Side-chain requirements of a minibinder against a MoaD-related domain

The site examined here posed the problem of covering exposed hydrocarbon while accommodating the charges around it. It belongs to a bacterial molybdopterin cofactor biosynthesis MoaD-related C-terminal domain-containing protein, and it mixes aromatic and aliphatic side chains with glycine-rich loops, arginines and lysines. Substitutions in a 94-residue minibinder were tried in succession, each trial being compared with the best design so far, termed the baseline. All structures and binding effects described here were predicted, and none was measured.

Target sequence: MIETITRELRGLPEWVLREYFTKLGGLPQPDGSYAGDGWQARLIQQPDLKRGGMTFCVYRLEFSGEQDVLRVVWPQFELKILRPGG

Starting binder sequence: SSSSLSLSSKENYKFILNVLKKIKAKTTNPKIKEFVDNIIKMLKKFKGEENAERILSSIYRVLKEYLKNGGDEEPPDVLVRILNVFLDILDEEQ

Folding the sequences together gives this model.
């Protein structure tokens, strides 16, 4: 069963996100996505976020794969993007 | 008005800057140096804002945890956590 997790990522530089995909074993694909064993990730650029006189880049993340694979891989990625204020 | 940080928040700000400067000095990666510089710019811009004390307290806790672990967390990870403090608090102002 293929599942897709969608998140809005705010403020994270694209190169940091690419490093995170690479650390999960992802390789860049010709279409700009990253693919690992049983999973794929895409970043779709969104309009910038303006808050407090600052401008933040925004990406829509689409992280997909087999359910069993995502149970292992997604928590590792989510930990990297987790917000500490909670 | 930019004058209203409490004494404990001024101490947190000083501590945060010192740790960030050490992270910048230890790395040879120019992208990490730039990321640190951007966070310092955000701190300076935000220290006169309504939520400055909450932001400084939260970042202080992030960096205390980082140092408690011997500074072993990779720099992009700890810097991302700091960035998320800004965004979480700014989102609450919506």

In the starting model, the binder's second helix lay against target Trp15, Pro13 and Val16 at one end and Met54 and Phe56 at the other. Its fourth helix ran past target Leu12, Gly11 and Phe56 and presented acidic side chains to Lys80, Arg10 and Arg83.

The first trial changed binder Lys31 to Glu and Val80 to Trp, and its predicted effect on binding was unfavorable. Lys31 had rested on target Trp15 and Val80 on target Leu12, but the variant could not be placed reliably on the target. Tryptophan may have been too bulky for the valine's space, although the charge reversal could also have contributed. The baseline was retained.

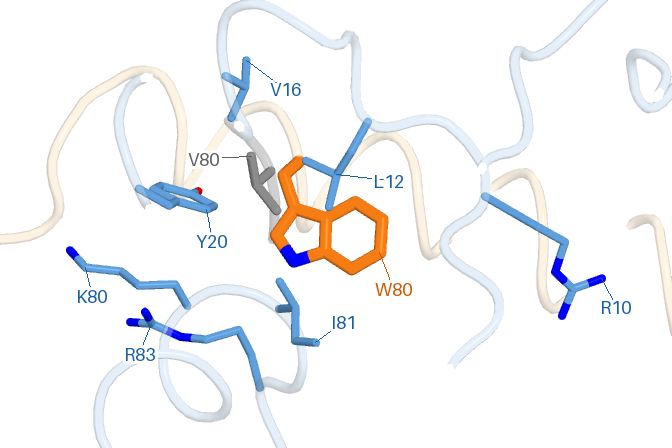
Binder Val80 to Trp near target Leu12, Val16 and Tyr20, with the old side chain in gray, the new one in orange and target residues in blue. The close-ups each come from a single predicted structure, whose polar contacts are dashed; the discussion ignores those that don't recur across predictions.

With Phe35 to Trp and Leu83 to Met, the binder was predicted to hold the target more firmly. In the second helix, Trp35 kept the contacts with target Pro13 and Val16 and also reached Trp15, plausibly through its broader ring. In the fourth, Met83 stayed on target Gly11 and Phe56 but gave up Leu12, while binder Val85 left target Pro84. The credit could not be divided, and both substitutions entered the baseline.

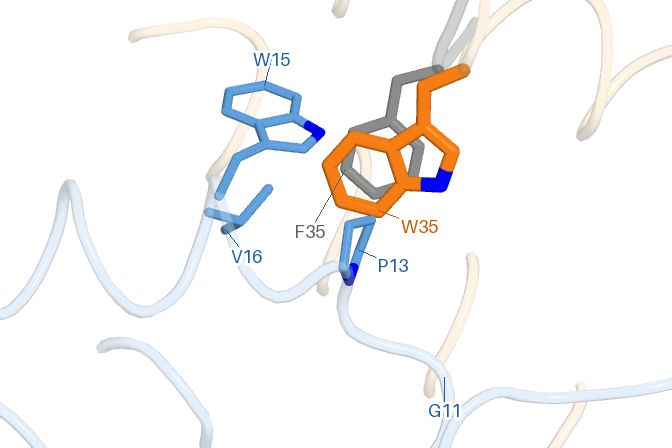
Binder Phe35 to Trp, with target Pro13, Trp15 and Val16.

The Lys31 to Trp form performed worse than the baseline in the prediction. Either side chain lay against target Trp15, so the larger ring found no new partner. Elsewhere, binder Asp91 gained a salt bridge to target Arg51, but binder Glu74 came close to target Glu19. Repulsion between those acids may have contributed to the loss, and the substitution was discarded.

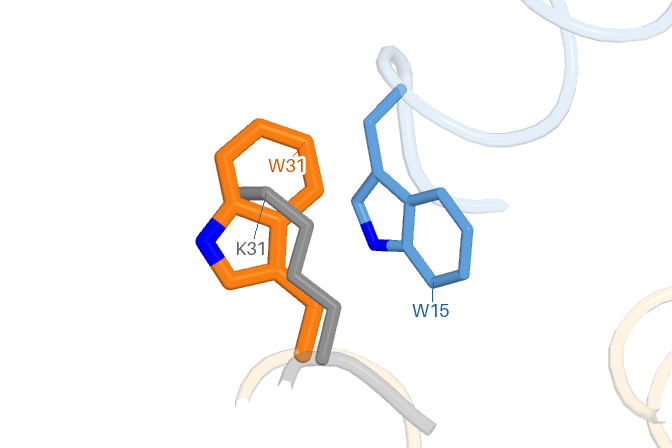
Binder Lys31 to Trp, with target Trp15.

Changing Glu92 to Lys gave essentially no change in computed affinity. Neither residue at this fourth-helix position touched the target consistently, which probably explains why a reversal of charge was tolerated. The bridge from binder Asp91 to target Arg51 appeared again without evident benefit, and Glu92 was kept.

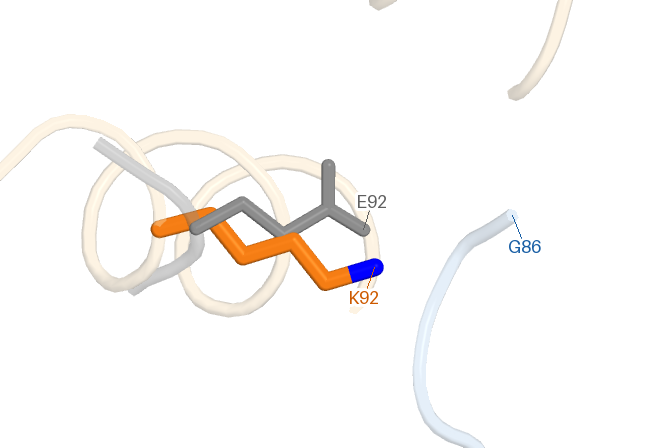
Binder Glu92 to Lys, with target Gly86.

With Lys45 to Tyr and Asp77 to Asn, the binder was expected to bind less avidly. Lys45 had touched target Gly53 and hydrogen-bonded to its backbone, whereas Tyr45 bonded to the backbone of Gly52 and lay against Gly52 and Met54. Asn77 preserved the hydrogen bond to target Tyr20 but, being neutral, lost the salt bridge to Lys80. That lost charge pair was a plausible cause, though not an isolated one. Neither substitution was adopted.

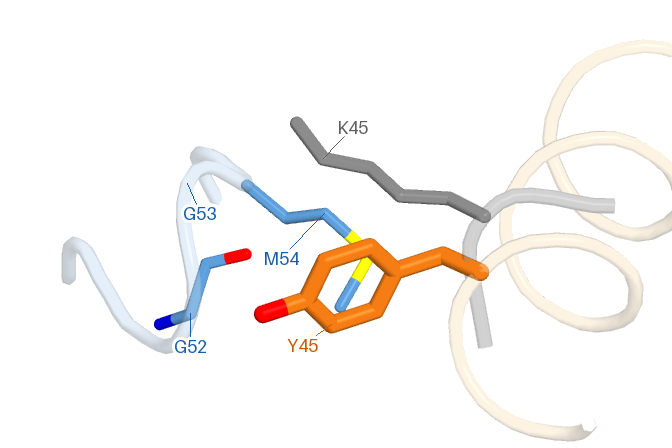
Binder Lys45 to Tyr, with target Gly52, Gly53 and Met54.

For Leu87 to Ala together with Leu90 to Val, the predicted effect was roughly neutral. Leu87 had covered target Arg10 and Phe56, while alanine only grazed Arg10. Val90, however, kept the leucine's contacts with target Arg51 and Phe56, added Leu49, and formed a backbone hydrogen bond to Arg51. Binder Phe86 also settled on Phe56. These gains may have offset the shortened side chain at 87, and the baseline stood.

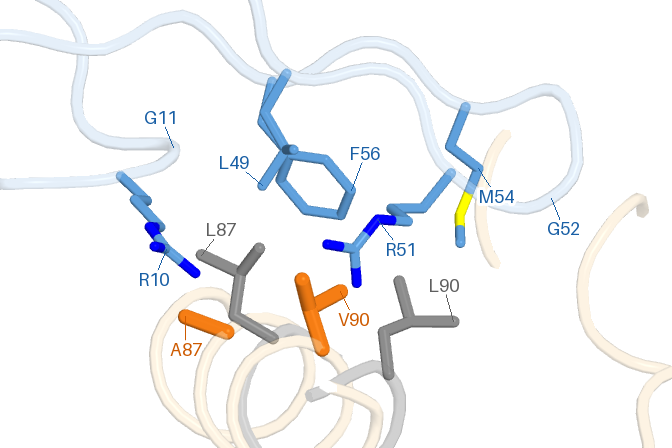
Binder Leu90 to Val and Leu87 to Ala, with target Arg10, Leu49, Arg51 and Phe56.

With Leu90 to Gly, the modelled binder held the target less firmly. Glycine lost the contact with target Phe56 and scarcely reached Arg51. Since valine had been tolerated in the preceding pair, the position appeared to need some nonpolar bulk, though glycine may also have loosened the fourth helix. Leu90 remained.

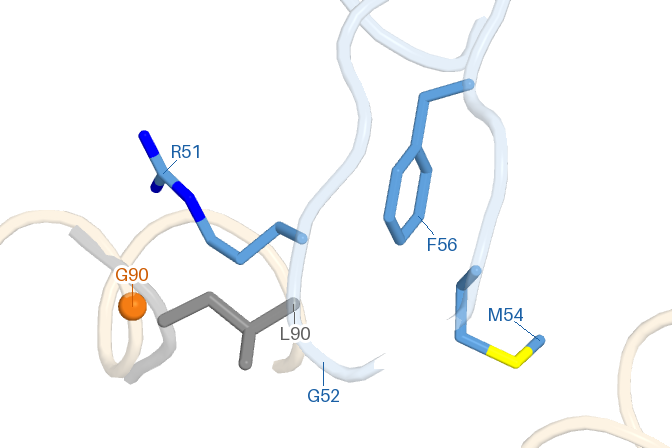
Binder Leu90 to Gly, with target Arg51 and Phe56.

The form carrying Met42 to Glu and Asp77 to Gly was predicted to perform below the baseline. Met42 had spanned target Met54 and Phe56, while glutamate reached only Met54 and put a charge against a nonpolar surface. Gly77 lost both the hydrogen bond to target Tyr20 and the salt bridge to Lys80. Binder Val80 and Met83 also drew away from target Tyr20 and Gly11, respectively. New contacts from binder Phe86 and Asp91 evidently did not compensate, and the pair, either of which could have been responsible, was dropped.

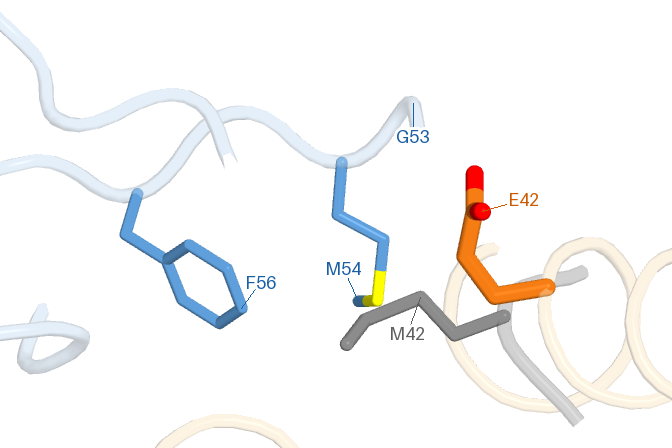
Binder Met42 to Glu, with target Met54 and Phe56.

Changing Phe46 to Leu brought a gain in computed affinity. This second-helix position touched target Met54 both before and after, but binder Phe86 now lay on target Met54 and Phe56, and binder Asp91 paired with Arg51. The smaller side chain may have let the neighboring residues seat better, although the same added contacts had accompanied the preceding loss and were no complete explanation. Leu46 joined the baseline.

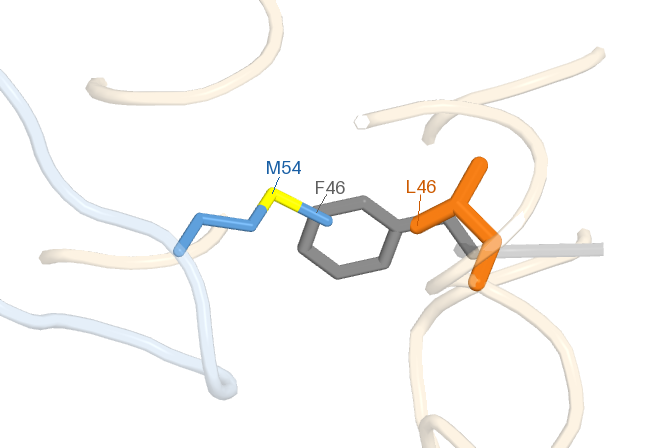
Binder Phe46 to Leu, with target Met54.

With Lys31 to Tyr and Phe86 to Leu, the binder was expected to bind much as before. Tyr31 took over the contact with target Trp15. Leu86 kept target Phe56 but lost Met54, as did binder Leu46. Meanwhile binder Trp35 reached target Leu12, and binder Asp88 formed a salt bridge with Arg83. Gains and losses may have balanced, and neither substitution was kept.

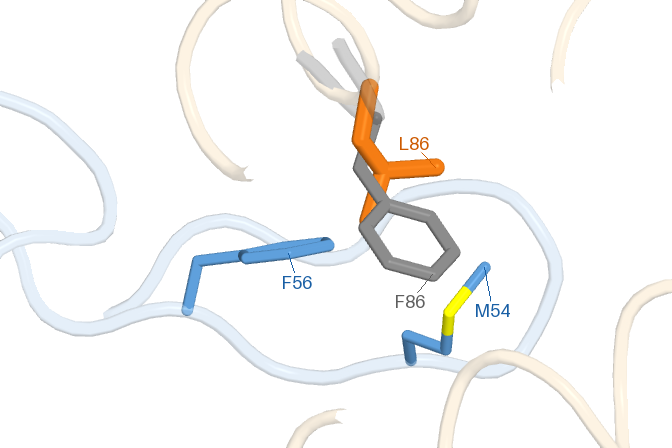
Binder Phe86 to Leu, with target Met54 and Phe56.

For Leu46 to Ser with Phe86 to Tyr, the predicted effect was strongly unfavorable. Both original residues had touched target Met54, and Phe86 had also met Phe56. The variant yielded no trustworthy arrangement of the complex, so its contacts could not be read. Each substitution brought a hydroxyl to a nonpolar cluster, where it would probably be costly to bury, and both were rejected.

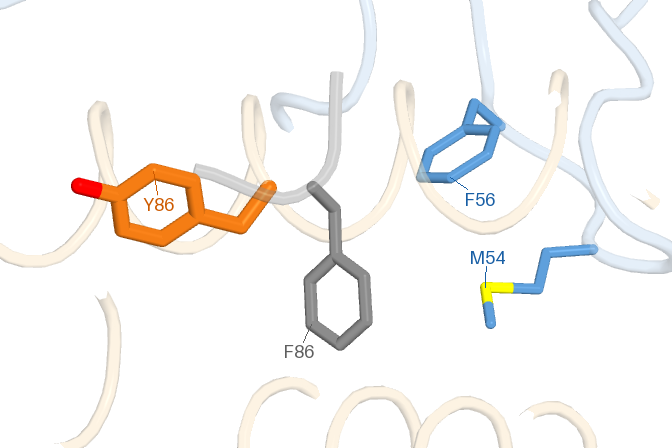
Binder Phe86 to Tyr, with target Met54 and Phe56, the variant being laid onto the earlier design's pose.

With Ile32 to Val and Leu87 to Met, the binder held the target more firmly in the model. Val32 preserved the contact with target Trp15. Met87 retained target Arg10 and Phe56 and extended to Leu49, as a longer, flexible side chain might. That added reach was the more visible explanation, but the substitutions were not separated, and both were carried forward.

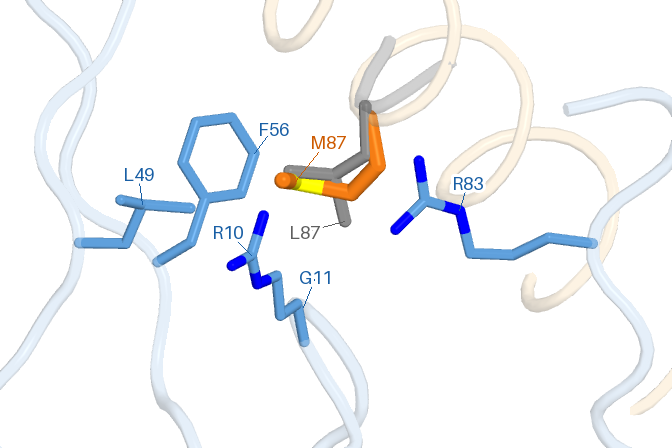
Binder Leu87 to Met, with target Arg10, Leu49 and Phe56.

The form with Met83 to Leu and Asp91 to Glu was predicted to perform far worse than the baseline. Leu83 lost target Phe56 and only brushed Gly11, Leu12 and Pro13, while binder Met87 picked up Gly11. Glu91 kept the salt bridge to target Arg10 but exchanged Arg51 for Arg83. Leucine had fitted at 83 in the starting design, so any poor fit here presumably depended on its altered neighbors, including the longer acid. The baseline was unchanged.

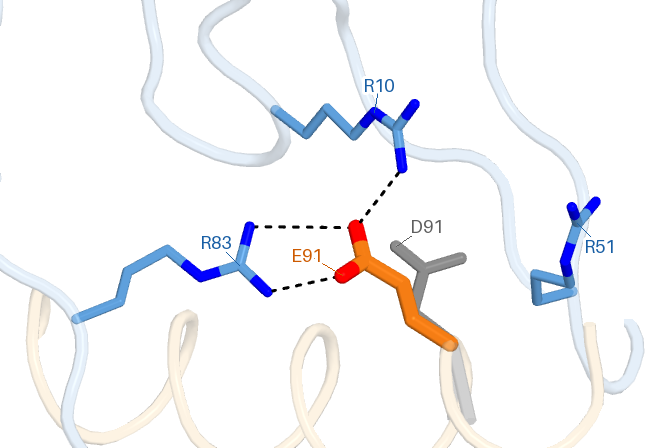
Binder Asp91 to Glu, with target Arg10, Arg51 and Arg83.

Changing Lys31 to Asn produced no appreciable change in computed affinity. Asparagine still touched target Trp15, suggesting that neither the length nor the charge of lysine was needed there. The substitution was not taken up.

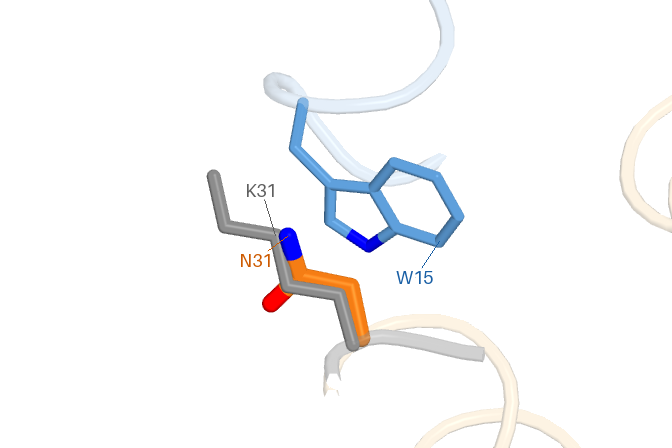
Binder Lys31 to Asn, with target Trp15.

With Ser1 to His, the binder was expected to bind about as avidly as before. Neither residue at the amino terminus made lasting contact with the target, and serine was retained.

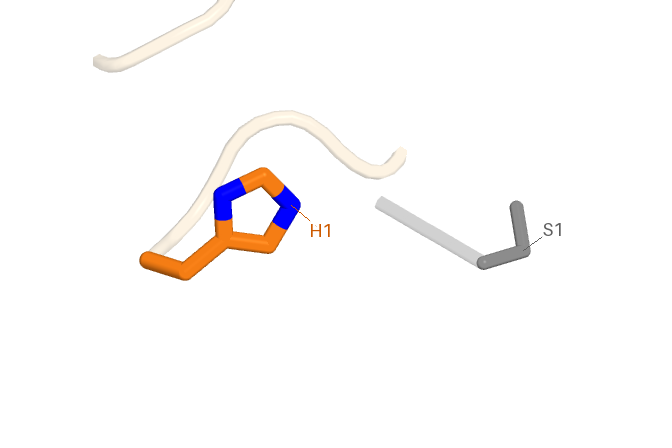
Binder Ser1 to His, with the old binder laid onto the new pose and no target residue close enough to be drawn.

For Pro30 to Lys combined with Lys31 to Asn, the predicted effect was again about nil. Position 30, in the second helix, stayed clear of the target, and Asn31 met target Trp15 as it had on its own. The pair was set aside.

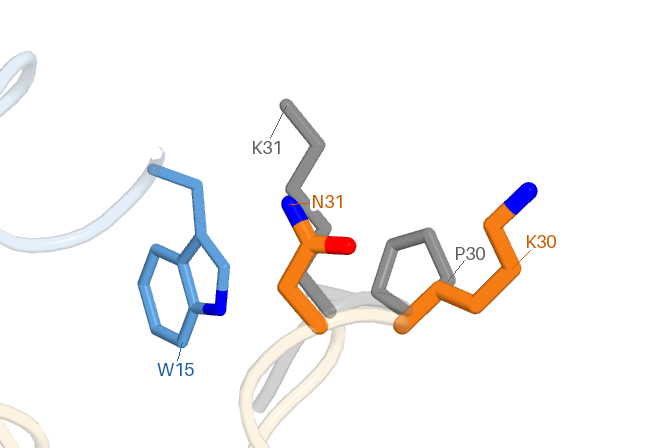
Binder Lys31 to Asn and Pro30 to Lys, with target Trp15.

With Pro30 to Lys and Leu56 to Phe, the modelled binder held the target about as firmly. Neither position 30 nor position 56, in the binder's third helix, engaged the target steadily. Binder Lys45 and Phe86 lost contact with target Met54 at no evident cost, and the baseline stood.

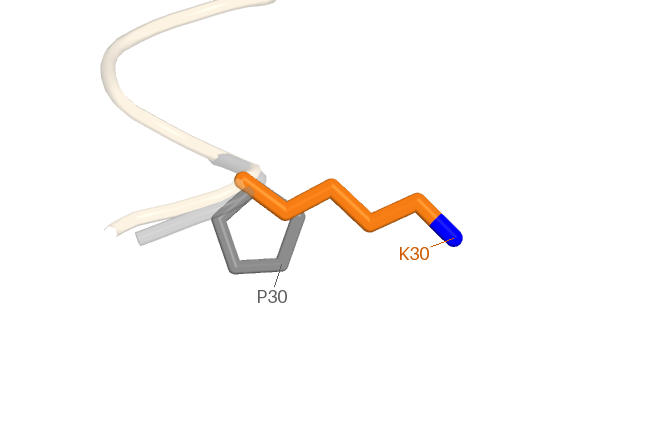
Binder Pro30 to Lys, with no target residue close enough to be drawn.

The form with Glu49 to Asp and Met83 to Asp fell far below the baseline in the prediction. Glu49, in a binder loop, had touched target Gly52, and Met83 had covered target Gly11 and Phe56. No dependable binding geometry emerged for the variant. A carboxylate forced against that nonpolar surface was the likelier cause, although the shortened loop residue could not be excluded. Both substitutions were rejected.

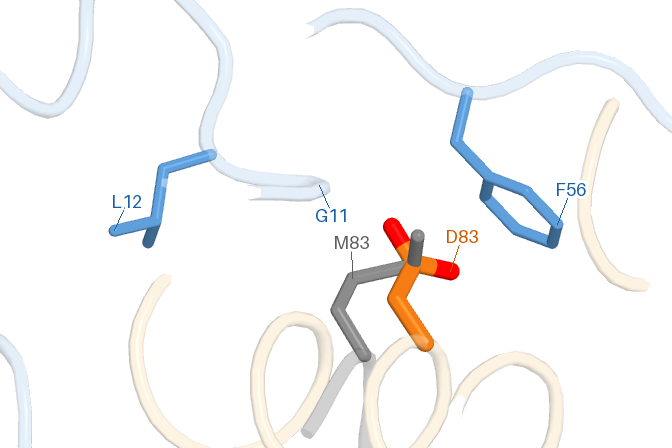
Binder Met83 to Asp, with target Gly11, Leu12 and Phe56.

The best design overall therefore carried Ile32 to Val, Phe35 to Trp, Phe46 to Leu, Leu83 to Met and Leu87 to Met. It was predicted to bind far better than the starting design, with a confidently modelled interface.

Final binder sequence: SSSSLSLSSKENYKFILNVLKKIKAKTTNPKVKEWVDNIIKMLKKLKGEENAERILSSIYRVLKEYLKNGGDEEPPDVLVRIMNVFMDILDEEQ

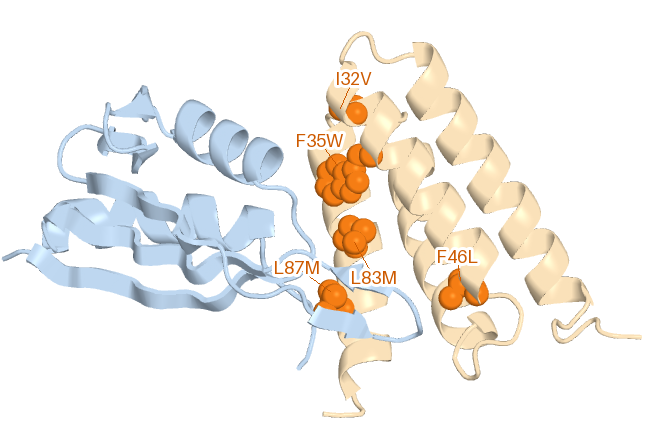
The whole final complex, with the target in pale blue, the binder in pale orange and side chains that differ from the start as orange spheres.

Taken together, the predictions favored nonpolar cover for two parts of this target. Around target Met54 and Phe56, extending to Gly11 and Leu49, the binder supplied Met42, Leu46, Met83, Phe86, Met87 and Leu90. Leucine was preferred to phenylalanine at 46, and the methionines at 83 and 87 each arrived in a favorable pair. Around target Pro13, Trp15 and Val16, the preferred design set a broad aromatic at 35 beside a small aliphatic at 32, with a compact valine at 80 against target Leu12 and Tyr20. At the margins, the favored design offered acids to the target's basic residues: Asp77 to Lys80, with a hydrogen bond to Tyr20, Asp91 to Arg10 and Arg51, and Glu74 to Lys23.

The predictions argued against glycine at binder position 90 and tryptophan at 31, although 31 accepted asparagine, and changes at 1, 30, 56 and 92 made little difference. On the weaker evidence of paired substitutions, they also disfavored tryptophan at 80, removing the charge at 77, lengthening the acid at 91 while restoring leucine at 83, and placing carboxylates or hydroxyls against the nonpolar surface of target Met54 and Phe56.